Biochemist: The target is an AraC family ligand binding domain-containing protein from Streptomyces scopuliridis: MQDESSVNYADPDIWLTLAAAASAHPPRVTPFASWVQCESGWAWRRRLPDFDLWAVTSGNGVARLAGKSIRVLAGTVLMLRPGDEVDIDQDENDRLHVGYCHYDYRNRPAARLLAPRVVSLTERRA

The starting binder is an antibody Fv, numbered sequentially along each chain: VH: EVQLQQSGAELVRAGSSVKMSCKASGYTFTRSIINWVKQRPGQGLEWIGYIWVINDNTKYNEKFKGKTTLTVDKSSSTAYMQLRSLTSEDSAVYFCARLNPETSPGSLDYWGQGTTLTVSS VL: DISMTQGTSSLSARLGDRVTISCRASQDIDNYLNWYQQKPDGTVSLLIYYADSLESGVPSRFSGSGSGTDYSLTISTLEQEDIATYFCQQGYDETWTFGGGTKLEIK

Computed backbone of the complex, before any changes:
Amino acid sequence: MQDESSVNYADPDIWLTLAAAASAHPPRVTPFASWVQCESGWAWRRRLPDFDLWAVTSGNGVARLAGKSIRVLAGTVLMLRPGDEVDIDQDENDRLHVGYCHYDYRNRPAARLLAPRVVSLTERRA
Amino acid sequence: EVQLQQSGAELVRAGSSVKMSCKASGYTFTRSIINWVKQRPGQGLEWIGYIWVINDNTKYNEKFKGKTTLTVDKSSSTAYMQLRSLTSEDSAVYFCARLNPETSPGSLDYWGQGTTLTVSS
Amino acid sequence: DISMTQGTSSLSARLGDRVTISCRASQDIDNYLNWYQQKPDGTVSLLIYYADSLESGVPSRFSGSGSGTDYSLTISTLEQEDIATYFCQQGYDETWTFGGGTKLEIK
């Protein structure tokens, strides 16, 4: 069984391996995909049971994942994994507008271990 | 508080149809998927299917295709289940239950109180 | 369809006992396993999702465990209000299925 903690995502060869695995054993996109404006009082505090590509199109918030606080705003993409302790709050004066797409790999452990880590592109903005 | 309030008990004749309702409150109805579950005495729970409120997309358990139609009325925050060609095998308690597709996929976090259907010959 | 088997349909225990309810899937369901409680009045509520995650507001005496095909729900110290029927449910396949239920009674 491959351990996600041993994967070095800074190594570009890992991304080639993930692309090859996804081409050979594509993930199953579940029907749970949409976009929403998060309502007043919205927060997300739950352990995630599948993979989720979660993207902010407008608004502001803070995600706390894997011991880090990540500012989420337009252009932020989180690639969430099963078992992630999701903890996201929005700014009530600038509420989040998000798109989400849940997916899984069923009984394909190698592909699951090679699935993308949580990634936030906006940690590198301004 | 999230609530799913189901319509009252139904006594109907075999061969007819019935339409029962599930009214949601305490959350934004269009941000949910409403599932329906059948419970006959001694048979446990059977998943019937779901309807995604925002886009009317449905998924049915194969056993219930042709028997069941799921619909929603967004303006009244109400989901409906119609059962047709009723037989005594349709006598059961029917639950509606919520799934939040964005934050808690795969689980039914709030359930209605159930609607008892009795089909008479 | 993935069949879900709860090997014990009825179980009697005393107040304060540790109670474990088992659930087996016909194939690996990768922790896509939920537990529900149905009280005697018919009220159903979610207890555990994703095999071992406690739903908000559920007492900490409830816990879930397992992986692959074998899962368990444990009540560490049985209380009167825990008298109910417990159902496991897999959310892995496109057709979701429940176990047959385990009715828990006070002895």

Where do they meet?

Structural biologist: The complexes are models, and every binding outcome is a prediction drawn from them. Several VH side chains surround target Phe32, while CDR-H3 hydrogen-bonds through its backbone to target Trp44 and His102. VL covers target Arg46, Arg47 and Pro49.

Biochemist: Could VH Ser104→Gly cost the binder some of its grip?

Structural biologist: Yes, the predicted grip loosens sharply. Ser104 rests against target Arg46, and the mutant has no reliable pose. Glycine may make CDR-H3 too flexible. The starting design remains the incumbent, our best so far.

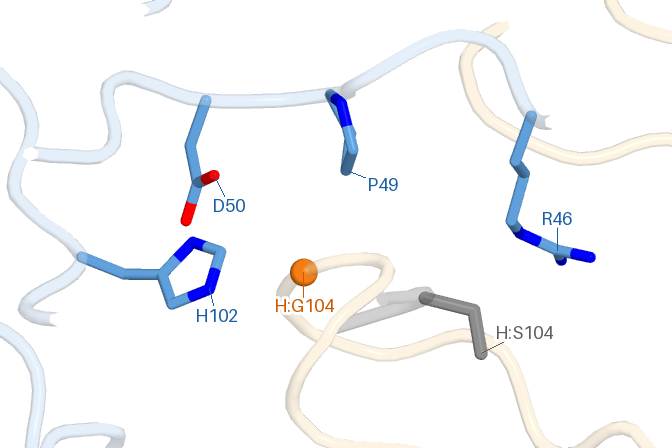
VH Ser104→Gly overlaid on the incumbent's pose near target Arg46 and Pro49, with the old side chain gray, the new orange and the target blue. These views use one predicted model apiece and draw its polar contacts as dashes; the text goes by what most predictions agree on, which may be fewer bonds.

Biochemist: What is the impact of VH Thr28→His + VH Pro105→Asn + VL Ser53→Glu?

Structural biologist: Predicted binding strength falls steeply. In the incumbent, Thr28 hydrogen-bonds to target Glu39, Pro105 lies against target Phe32, Pro49 and His102, and Ser53 meets target Arg47. The mutant's placement is uncertain, and no single substitution can be blamed.

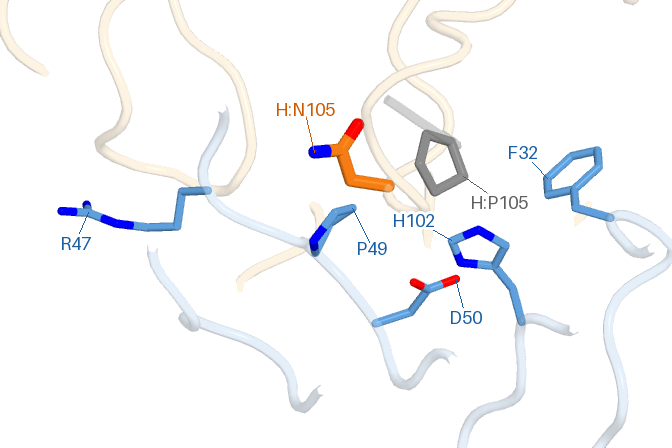
VH Pro105→Asn overlaid on the incumbent's pose near target Phe32, Pro49 and His102.

Biochemist: Would VH Glu102→Met make a stronger or weaker candidate?

Structural biologist: Much stronger, the models suggest. Glutamate lies against target Val36 and Tyr100. Methionine reaches target Trp42, Trp54, Val98 and Tyr100, keeping the backbone bond to target His102. A flexible, nonpolar chain presumably suits this aromatic pocket better than a charge. Although VH Thr28 loses its bond to target Glu39, this becomes the incumbent.

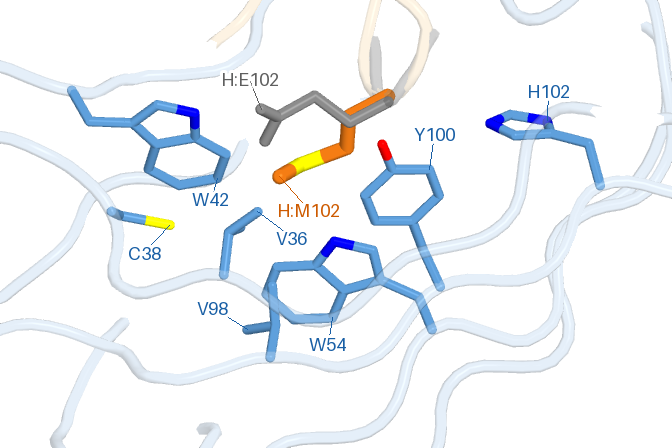
VH Glu102→Met among target Trp42, Trp54, Val98 and Tyr100.

Biochemist: Could VH Ser104→Asp + VH Pro105→Lys + VL Tyr92→Asp loosen its hold?

Structural biologist: Yes, the computed hold is far looser, with no dependable pose. Three charges replace neutral residues touching target Arg46, Pro49 and Arg106, respectively. Losing the proline's rigidity may matter, but the effects are inseparable.

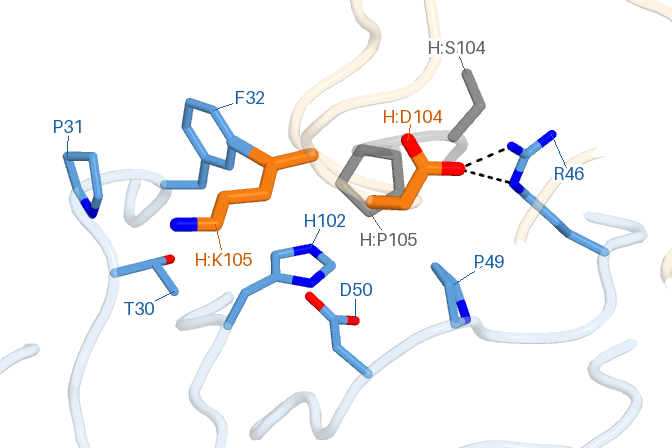
VH Ser104→Asp + VH Pro105→Lys near target Phe32, Arg46, Pro49 and His102.

Biochemist: How does VH Pro101→Ile + VL Ser53→Gly affect binding?

Structural biologist: Predicted strength drops greatly. Pro101 sits against target Phe32 and makes a backbone bond to target His102, while Ser53 borders target Arg47. Both substitutions free the backbone, which might explain why the mutant finds no convincing fit.

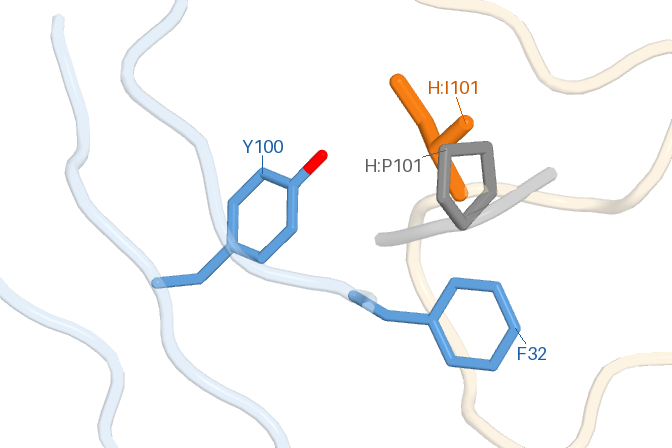
VH Pro101→Ile beside target Phe32 and Tyr100.

Biochemist: Is VH Thr103→Ser + VL Tyr92→Arg a stronger or weaker prospect?

Structural biologist: Far weaker, by prediction, and its pose is unresolved. Thr103 nestles against target Trp44, and serine lacks its methyl group. Arginine puts a positive charge where Tyr92 meets target Arg106. Either could hurt.

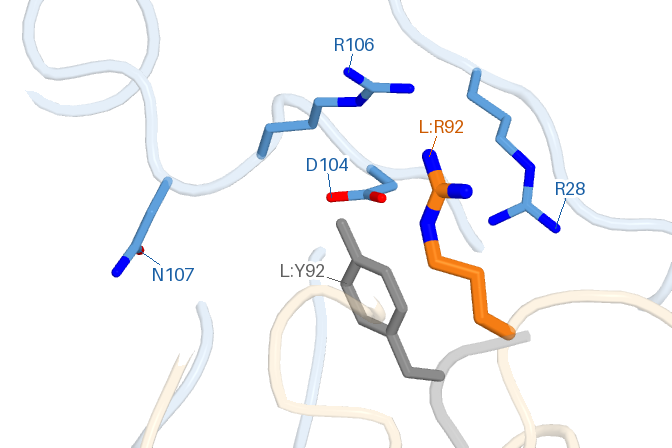
VL Tyr92→Arg near target Arg28, Asp104 and Arg106.

Biochemist: Could VH Pro105→Leu + VL Asp30→Ser cost some grip?

Structural biologist: Yes, a great deal in the model, which cannot place the mutant confidently. Asp30 only grazes target Arg112, so I suspect the loss of Pro105 against target Pro49 and His102. Every proline replacement so far has company, however, so that remains an inference.

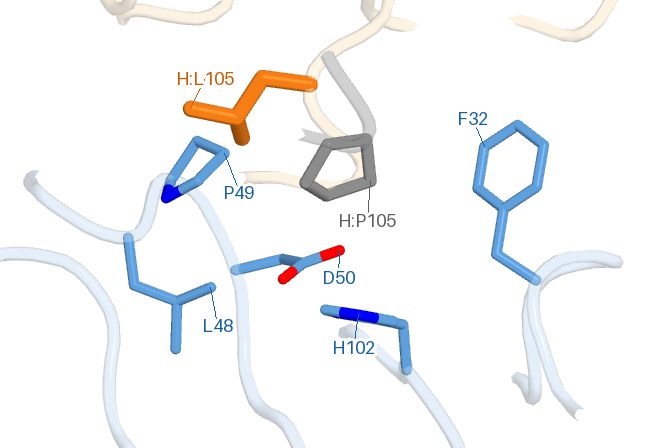
VH Pro105→Leu overlaid on the incumbent's pose near target Phe32, Pro49 and His102.

Biochemist: What does VH Trp52→Phe do to binding strength?

Structural biologist: It is predicted to decrease sharply, leaving no trustworthy pose. Tryptophan spans target Pro31, Phe32 and Ala33, and the smaller ring probably covers too little of that loop.

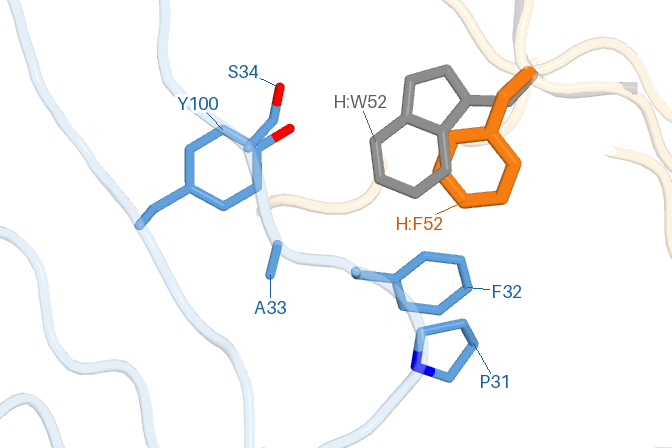
VH Trp52→Phe overlaid on the incumbent's pose near target Pro31, Phe32 and Ala33.

Biochemist: Would VH Arg31→Asn + VH Gly106→Arg be stronger or weaker?

Structural biologist: Stronger, the prediction says. Arg31 contacts target Val36 and Gln37 and salt-bridges to Glu39, whereas asparagine only brushes Val36 and Glu39. Gly106 has no lasting contact, but arginine lies against target Pro49 and salt-bridges to Asp50 and Asp104. Those bridges plausibly outweigh repulsion from nearby target Arg28, though VH Thr28 also regains its bond to target Glu39. Both substitutions join the incumbent.

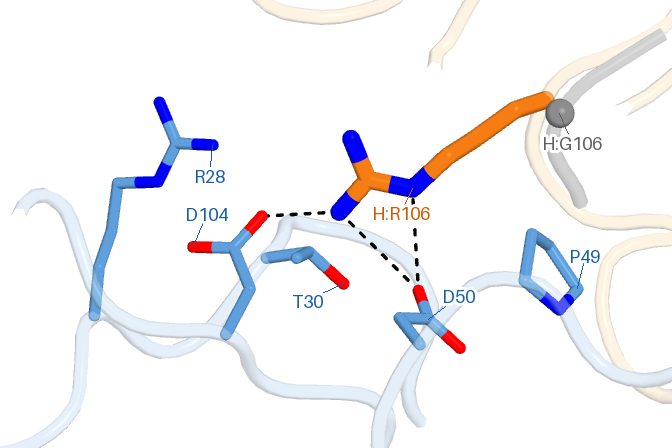
VH Gly106→Arg among target Arg28, Pro49, Asp50 and Asp104.

Biochemist: Could VH Thr28→Lys + VH Ser107→Gln + VL Tyr92→Gln weaken the grip?

Structural biologist: No, the predicted grip stays about the same. Lys28 touches target Glu39 without threonine's hydrogen bonds, but VH Asn31 gains one there. Gln107, like serine, bonds to target Arg46. Gln92 keeps a backbone bond to target Arg28 while losing tyrosine's contacts with target Arg106. The incumbent stands.

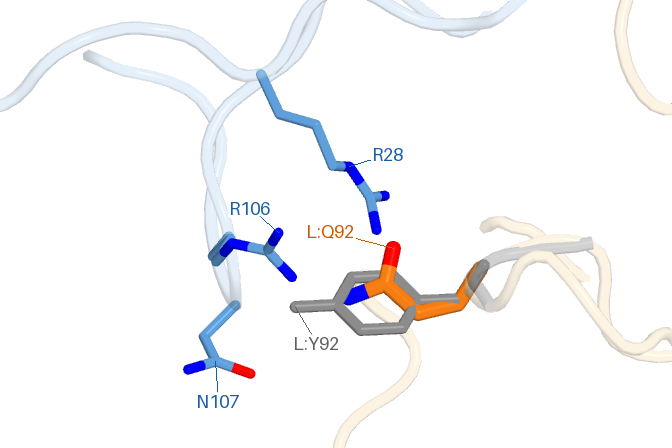
VL Tyr92→Gln near target Arg28 and Arg106.

Biochemist: What is the impact of VH Ser104→Ala + VL Tyr50→Leu?

Structural biologist: Computed binding strength is essentially unaffected, so neither is adopted. Alanine still meets target Arg46, and leucine still covers target Arg47 and Pro49. Neither the serine hydroxyl nor the tyrosine ring seems essential, which fits the idea that glycine's problem at VH 104 is flexibility.

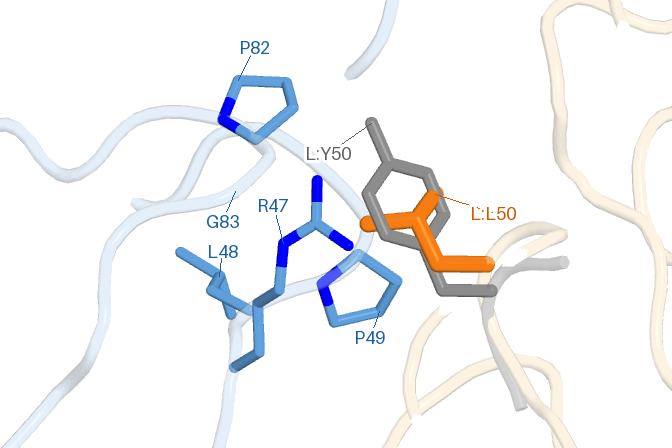
VL Tyr50→Leu beside target Arg47, Leu48 and Pro49.

Biochemist: Would VH Ile33→Val be a stronger or weaker candidate?

Structural biologist: Neither; it looks equivalent in the prediction. Both branched side chains touch target Phe32. VH Tyr50 gains contact with that ring as VH Pro105 loses it. The incumbent keeps isoleucine.

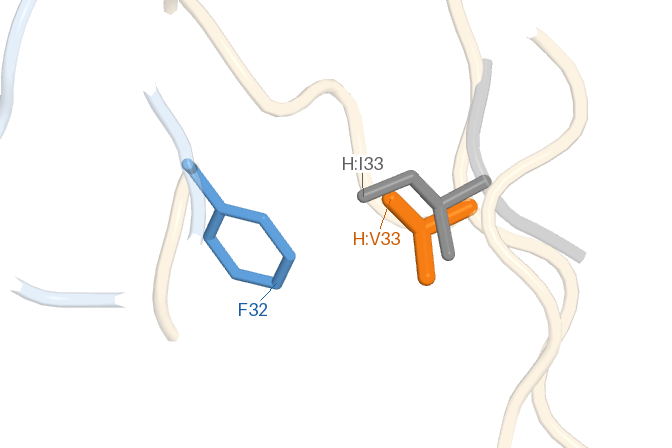
VH Ile33→Val beside target Phe32.

Biochemist: Could VH Tyr50→Gln + VH Met102→Trp cost the binder grip?

Structural biologist: Yes, the modelled grip loosens greatly. Position 50 only skims target Pro31 with either residue. Trp102 keeps most of methionine's contacts but trades target Trp54 for Val36, perhaps too bulky to settle as deeply. VH Trp52 also loses target Ser34. The glutamine could still share the blame.

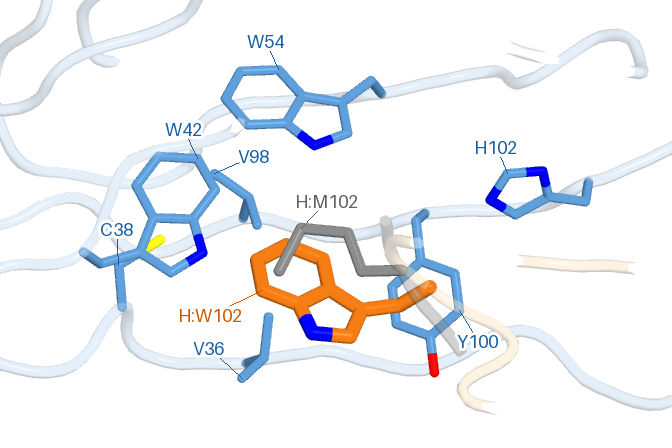
VH Met102→Trp among target Val36, Trp42, Trp54 and Tyr100.

Biochemist: How does VH Ile33→Val + VH Ile54→Pro + VH Ser107→Asp affect binding?

Structural biologist: Predicted strength increases, and the mutant becomes the incumbent. Val33 stays on target Phe32, and Pro54 gives up isoleucine's faint contact with target Ser34 and Trp35. Asp107 turns serine's hydrogen bond with target Arg46 into a salt bridge, while VL Tyr32 gains a bond to target Asp104. Valine alone makes little difference, so the bridge is a plausible cause, though proline may contribute.

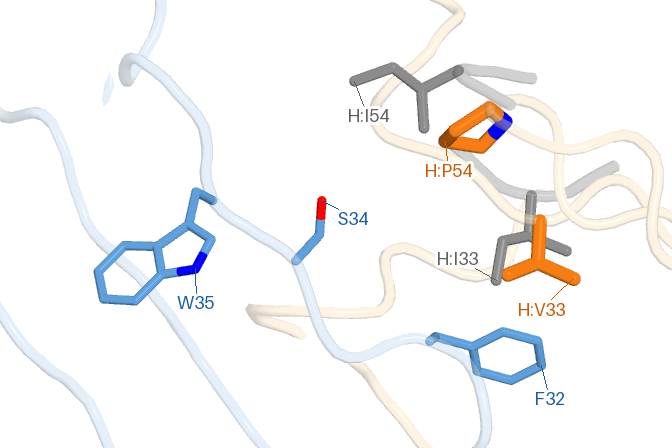
VH Ile33→Val + VH Ile54→Pro near target Phe32, Ser34 and Trp35.

Biochemist: Which design is best overall?

Structural biologist: That one, confidently modelled and predicted to bind far better than the start. It carries Arg31→Asn + Ile33→Val + Ile54→Pro + Glu102→Met + Gly106→Arg + Ser107→Asp, all in VH: VH: EVQLQQSGAELVRAGSSVKMSCKASGYTFTNSVINWVKQRPGQGLEWIGYIWVPNDNTKYNEKFKGKTTLTVDKSSSTAYMQLRSLTSEDSAVYFCARLNPMTSPRDLDYWGQGTTLTVSS VL: DISMTQGTSSLSARLGDRVTISCRASQDIDNYLNWYQQKPDGTVSLLIYYADSLESGVPSRFSGSGSGTDYSLTISTLEQEDIATYFCQQGYDETWTFGGGTKLEIK

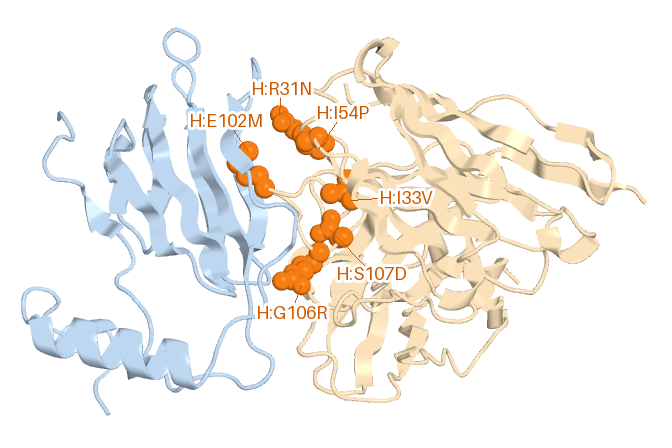
The final complex, with the target pale blue, the binder pale orange and side chains differing from the start as orange spheres.

Biochemist: So what does this target want?

Structural biologist: The predictions favor a flexible hydrophobe at VH 102, with methionine filling the pocket of target Trp42, Trp54, Val98 and Tyr100. Around target Phe32, they favor tryptophan at VH 52 and isoleucine or valine at VH 33. CDR-H3 appears to need its shape, so keep Pro101, Thr103 and Pro105, with serine or alanine at VH 104.

The best design also matches charges: VH Arg106 meets target Asp50 and Asp104, VH Asp107 and VL Glu55 meet target Arg46, and VL Asp52 meets target Arg47. Avoid glycine at VH 104, phenylalanine at VH 52 and glutamate at VH 102. On evidence from combined substitutions only, be wary of tryptophan at VH 102 and of replacing either CDR-H3 proline.